User: How does a binder cover a greasy patch of valine, alanine and methionine when acidic side chains lie all around it? That is the problem at this site on a response regulator receiver domain-containing protein from an unclassified Mucilaginibacter.

Target: METIMVQEADAATLDVVTTALQMEGYRVCSLTDTNENALEMIRRYHPKLVLLDCWLRHHSDKQISHWIKSHFPRLPVIALSSDKQIDQEYHKLGFDGYLKKPFDMEVLYRVTQTYLHRRRKRHPMAEPA

Starting minibinder, 63 residues: PLELVKKLLREAADEPDPRRRKRIEREIRALLRIVDRGEPLLARQLAGVLDRIMRKAEARERA

In silico complex, binder last:
Amino acid sequence: METIMVQEADAATLDVVTTALQMEGYRVCSLTDTNENALEMIRRYHPKLVLLDCWLRHHSDKQISHWIKSHFPRLPVIALSSDKQIDQEYHKLGFDGYLKKPFDMEVLYRVTQTYLHRRRKRHPMAEPA
Amino acid sequence: PLELVKKLLREAADEPDPRRRKRIEREIRALLRIVDRGEPLLARQLAGVLDRIMRKAEARERA
């Protein structure tokens, strides 16, 4: 069972996304706030995909996505954003892709399938423990 | 109403009888009309979850 981590400040949106992904057969680790626990949760739960709320660029130059990619370079990290420039900015903010808010659930399903099945180097070195 | 919608979504996903599943779908859509008054984006998103459930169930029946 693959695990998806979702960080979303809006509790109703987090609840819907969590429900939808669980019904697709994924385990979901969910956070409503805060960047400081994200790396610990990734180490503990080993998600195969991360969806993160994306803050407005001009208020913060630092995104947890950079720190995630530096520690877990093959882990796909997707921006959840209502910023109308996210399609142009996501890459330099450290994201592998984006999901523009507001989104329909069909877009969520397509994004999750795309990035969970994307060709990336993610092989166990030996027998999994 | 949100908790009831989530419960019924799970029941619809697990219901093998197409007639009972369709009845559950109608109940969910009635609740979503109430949700739509206050949170229309949320209602649309939950309708998308329901649509996915119904499409997957119909595909299994044709297989």
């Amino acid at each position: 069972m693959e695990t998806i981590m979702v960080q979303e400040a809006d509790a109703a949106t987090l609840d819907v996304v969590t429900t939808a992904l669980q019904m697709e057969g994924y385990r979901v680790c969910s956070l409503t706030d805060t960047n400081e626990n994200a790396l610990e949760m990734i180490r503990r739960y080993h998600p195969k995909l991360v969806l993160l709320d994306c803050w407005l660029r001009h208020h913060s130059d630092k995104q947890i996505s950079h720190w995630i990619k530096s520690h877990f370079p093959r882990l796909p990290v997707i921006a959840l954003s209502s910023d109308k420039q996210i399609d142009q900015e996501y890459h330099k903010l450290g994201f592998d892709g984006y999901l523009k808010k507001p989104f329909d659930m069909e877009v969520l399903y397509r994004v999750t399938q795309t990035y969970l099945h994307r060709r990336r180097k993610r092989h166990p070195m030996a027998e999994p423990a | 109403p949100l908790e009831l919608v989530k419960k019924l979504l799970r029941e619809a996903a697990d219901e093998p009888d197409p007639r009972r599943r369709k009845r559950i779908e109608r109940e969910i859509r009635a609740l979503l009309r109430i949700v739509d008054r206050g949170e229309p984006l949320l209602a649309r998103q939950l309708a998308g979850v329901l649509d996915r459930i119904m499409r997957k169930a119909e595909a299994r029946e044709r297989a």

Model: It has to bury nonpolar surface while leaving the carboxylates either solvated or paired. Every structure and outcome here is computed, and none is measured.

At the start, binder helix 3 lays L42 and L46 on target V16, V49 on A20 and M105, and I53 on M23. Its R52 and K56 pair with target E24, and R55 with E106. From helix 1, K6 pairs with target D15 and L9 meets M23. Each mutant is built on, and compared with, the best design so far, the incumbent.

User: What does R10W do?

Model: Predicted affinity rises, and the substitution is kept. In helix 1, the arginine only grazes target T19, Q22 and M23, whereas tryptophan rests against Q22 and M23. Its broad ring probably covers the methionine better than a flexible, charged chain does.

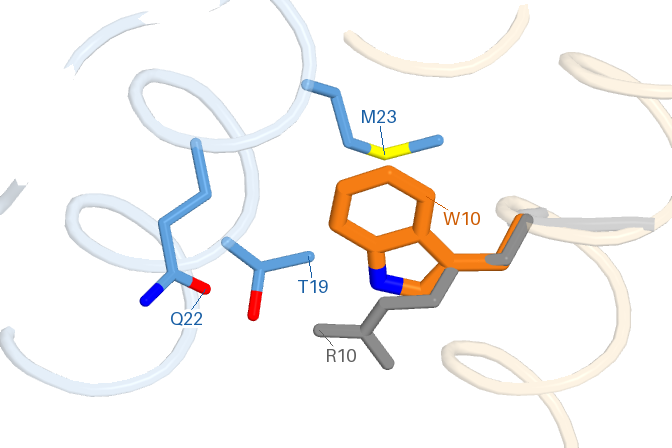
R10W beside target T19, Q22 and M23, with the old side chain gray, the new one orange and target residues blue. These views use one predicted model apiece and draw its polar contacts as dashes; the text goes by what most predictions agree on, which may be fewer bonds.

User: And Q45E with G48A, in helix 3?

Model: The pair is strongly disfavored by the calculation. Binder Q45 hydrogen-bonds to the backbone of target F103 and leans on M105, while G48 skims target M105 and Y109. The mutant cannot be placed reliably. Glutamate lacks the amide's hydrogen-bond donor and alanine adds bulk, so either could be responsible.

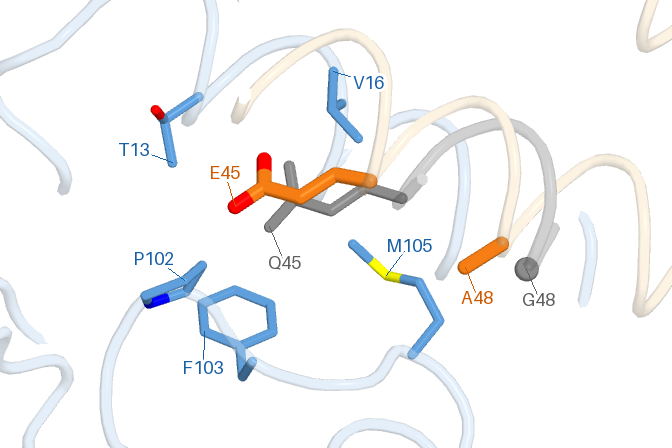
Q45E and G48A with target V16, P102, F103 and M105.

User: How does L4R fare?

Model: Predicted binding is about the same, so the incumbent stays. Neither side chain at this helix 1 position keeps any contact with the target.

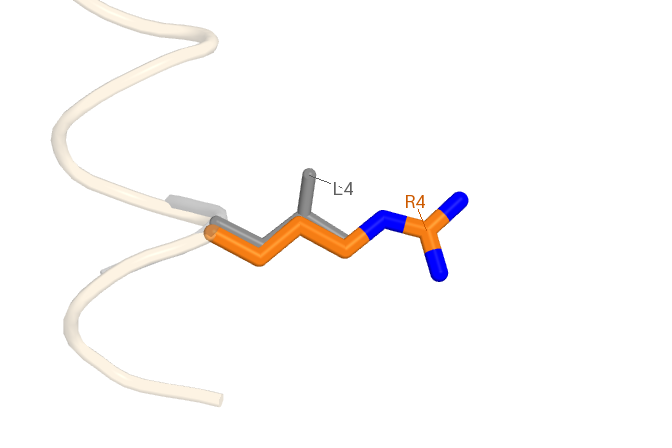
L4R, with no target residue near enough to draw.

User: What about R52N?

Model: Predicted affinity holds level, and R52 is retained. The helix 3 arginine lies against target E24 and Y109 and forms a salt bridge with the former. Asparagine keeps Y109 and hydrogen-bonds to E24, though binder V49 loses target A20 and binder R55 loses E106. A neutral polar partner apparently suffices here.

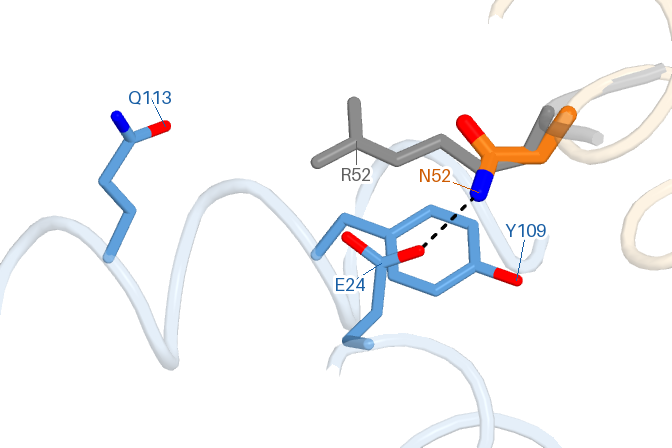
R52N near target E24, Y109 and Q113.

User: Suppose E3K comes with R52Y.

Model: That brings a large predicted loss. Binder E3, in helix 1, sits near the like charge of target D15, so lysine looks helpful on paper, yet no dependable binding arrangement emerges. A rigid tyrosine may fit between target E24 and Y109 less well than arginine or asparagine, but its effect is not isolated.

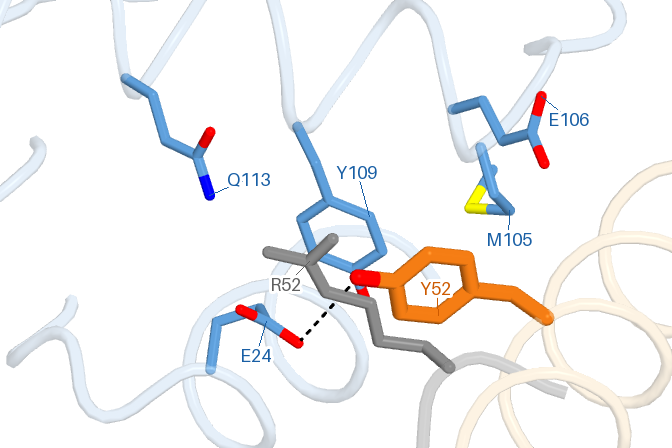
R52Y with target E24, M105, E106 and Y109.

User: What happens with K6Y and L46E?

Model: Together they are predicted to diminish binding greatly, leaving the binder's position uncertain. K6Y removes the charge that pairs with target D15, and L46E puts a carboxylate where leucine covers target V16. Both the missing salt bridge and the cost of burying a charge are plausible causes.

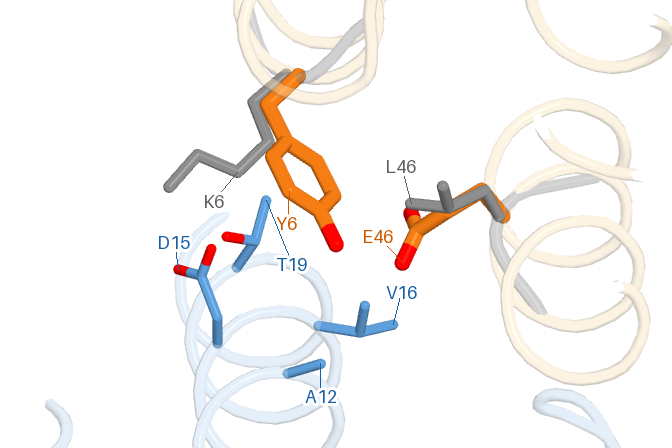
K6Y and L46E laid onto the earlier design's pose, with target A12, D15, V16 and T19.

User: And L9V with R52Y?

Model: Predicted affinity falls steeply, with no trustworthy model of the complex. Valine may not reach target M23 as leucine does, and tyrosine cannot form the salt bridge to target E24. Both mutants containing R52Y fare badly, which casts suspicion on it, but each carries another substitution.

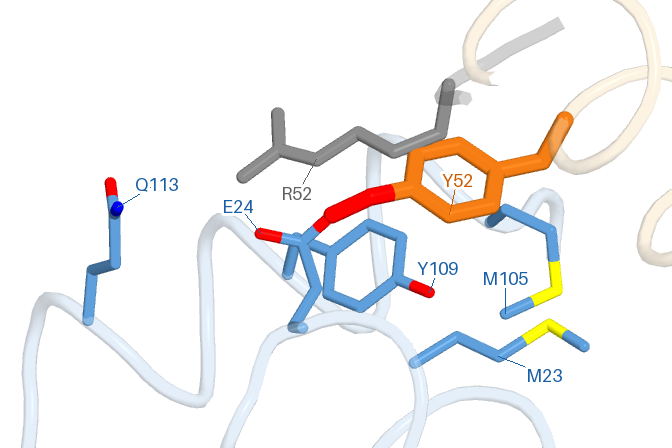
R52Y beside target M23, E24, M105 and Y109.

User: What does L46F do?

Model: It gives a large predicted gain and joins W10 in the incumbent. Leucine contacts only target V16, but phenylalanine spans V16 and T19, and neighboring binder Q45 now meets V16 too. The ring seems to fill space over the target helix, where threonine's methyl group extends the nonpolar surface.

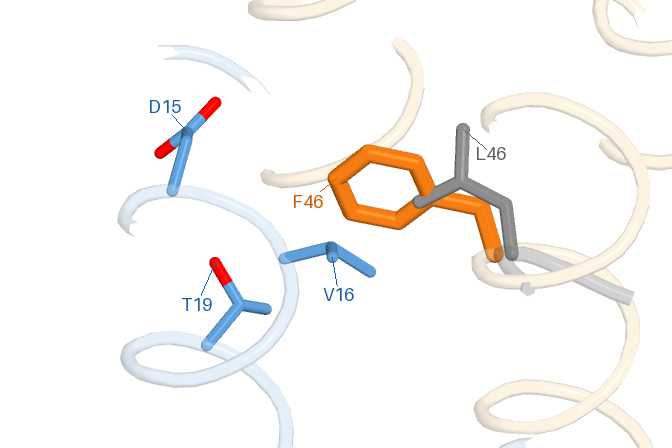
L46F with target D15, V16 and T19.

User: How about W10L?

Model: The calculation heavily disfavors it. Leucine keeps target M23 but gives up Q22. Elsewhere in helix 1, K6 loses target T19 and L9 loses M23, suggesting that tryptophan helps seat this whole stretch of the binder.

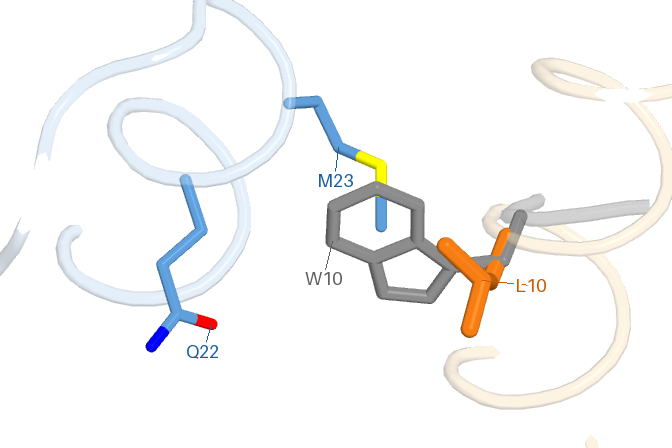
W10L next to target Q22 and M23.

User: And R44P?

Model: Predicted affinity falls sharply. In the incumbent, R44 forms a salt bridge with D104 in a target loop, while proline makes no lasting contact. Proline also lacks a backbone NH and may distort helix 3, so the lost charge need not be the whole explanation.

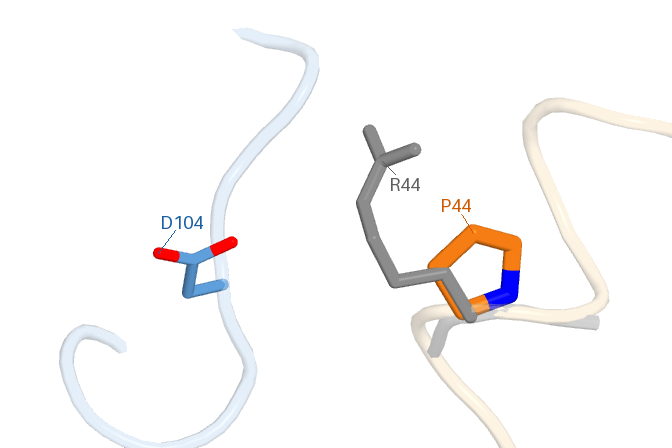
R44P with target D104.

User: What comes of W10M?

Model: A predicted loss, though milder than with leucine. Methionine also holds target M23 without Q22, and binder K6 again loses target T19, but binder L9 keeps its contact. Hydrophobicity alone does not appear to replace the breadth of tryptophan's ring.

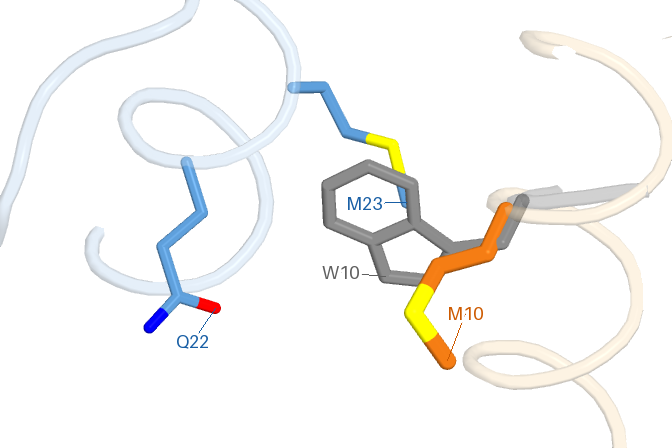
W10M beside target Q22 and M23.

User: What about A13L, also in helix 1?

Model: The calculation has no real preference, so alanine stays. Leucine turns a glancing touch on target M23 into full contact, but binder I53 loses that same methionine. One contact may simply be traded for another.

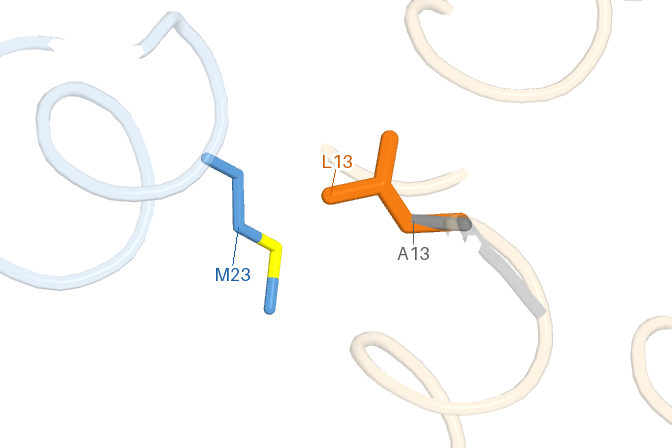
A13L with target M23.

User: How do Q45Y and K56F fare together?

Model: They are predicted to diminish binding severely. Tyrosine lies against target V16, P102, F103 and M105, but lacks glutamine's hydrogen bond to the F103 backbone. Phenylalanine forfeits the salt bridge to target E24 and finds no stable partner. A new pairing of binder R52 with target E106 does not rescue the mutant. The lost polar interactions probably outweigh the added packing, though the blame cannot be divided.

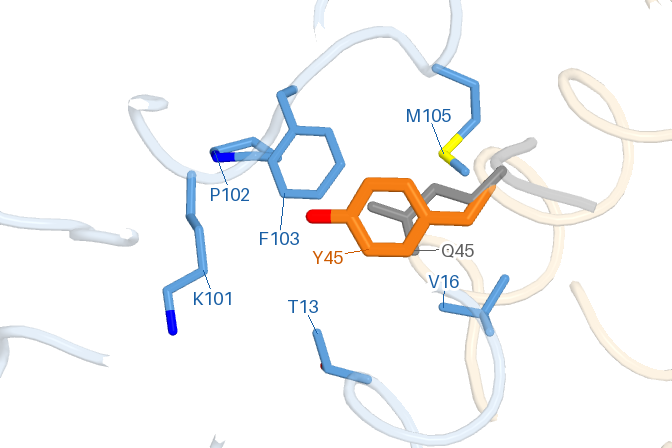
Q45Y among target V16, P102, F103 and M105.

User: And E39N with E61D?

Model: This pair is predicted to boost binding, and both are carried forward. In a binder loop, E39 has no persistent target contact, and asparagine merely brushes target A12. Position 61, in helix 3, stays out of contact either way. The contacts do not explain the gain. Shedding a negative charge near an acidic target might help, but neither substitution appears alone.

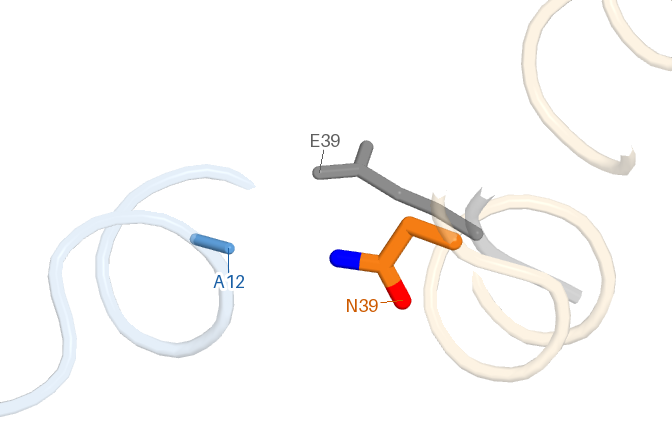
E39N near target A12.

User: What does I53V do?

Model: Predicted affinity hardly moves, and the incumbent keeps I53. The smaller valine still reaches target M23, and binder K56 adds a hydrogen bond to that residue's backbone. Either branched side chain seems adequate.

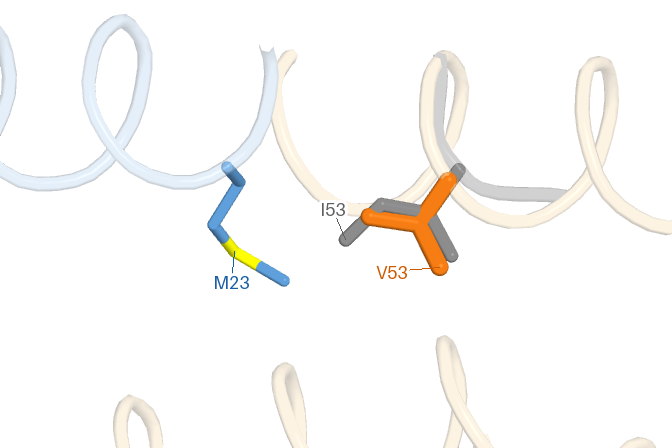
I53V with target M23.

User: How about F46V?

Model: The predicted loss is large. Valine retains target V16 but not T19, and binder Q45 slips off V16. This undoes the contacts gained with phenylalanine, supporting the idea that position 46 needs reach as well as nonpolar character.

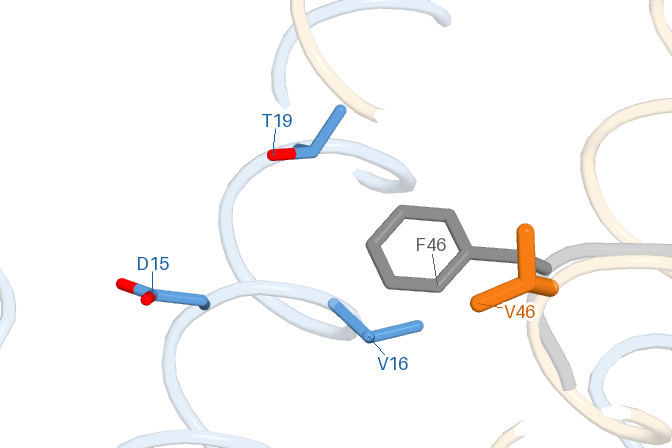
F46V beside target D15, V16 and T19.

User: And V49I?

Model: Predicted binding is essentially unchanged, so valine remains. Isoleucine preserves the helix 3 contacts with target A20 and M105 and adds T19. Since binder F46 already covers T19, the extra carbon may bury little new surface.

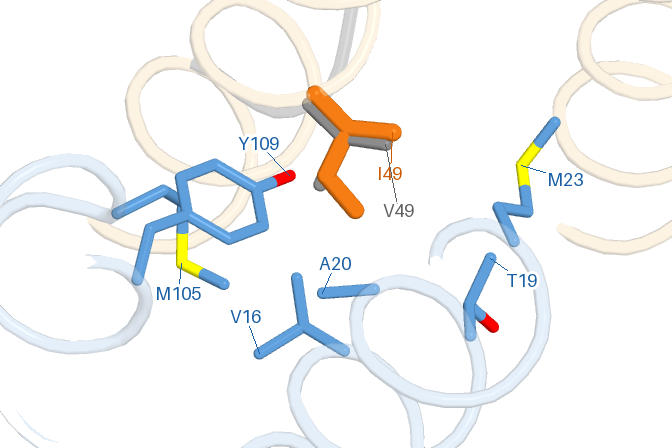
V49I with target T19, A20, M23 and M105.

User: Which design comes out best overall?

Model: The one carrying R10W, E39N, L46F and E61D. The calculation strongly favors it over the start, and its interface is modelled with confidence.

Its sequence: PLELVKKLLWEAADEPDPRRRKRIEREIRALLRIVDRGNPLLARQFAGVLDRIMRKAEARDRA

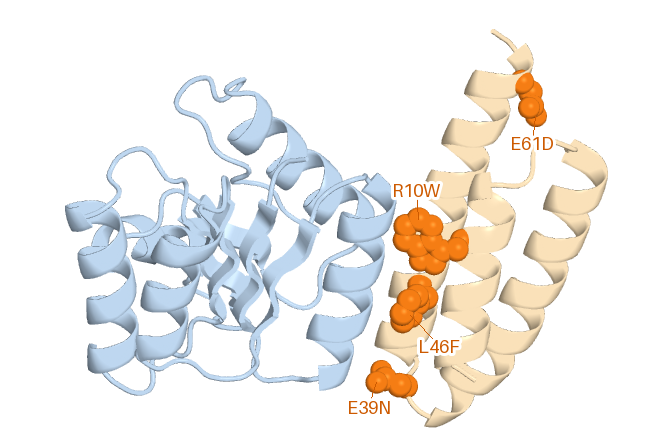
The whole final complex, with the target pale blue, the binder pale orange and side chains that differ from the start as orange spheres.

User: So what does this target want from a binder?

Model: The predictions favor broad aromatic side chains over its exposed helix: tryptophan at binder position 10 against target Q22 and M23, and phenylalanine at 46 against V16 and T19. Binder L9, L41, L42, V49 and I53 supply the surrounding aliphatic contacts, with small changes in size tolerated at 49 and 53.

The favored design also keeps glutamine at 45 for the target's F103 backbone, and meets the acidic rim with positive charges: binder K6 at target D15, R44 at D104, R55 at E106, and R52 and K56 at E24. Asparagine serves about as well at 52. N39 and D61 are favored as a pair, for unclear reasons.

The predictions argue against smaller, nonaromatic side chains at 10 or 46, and against proline at 44. Glutamate at 45 or 46 and aromatic replacements for K6, Q45, R52 or K56 also look risky, although that evidence comes only from paired substitutions.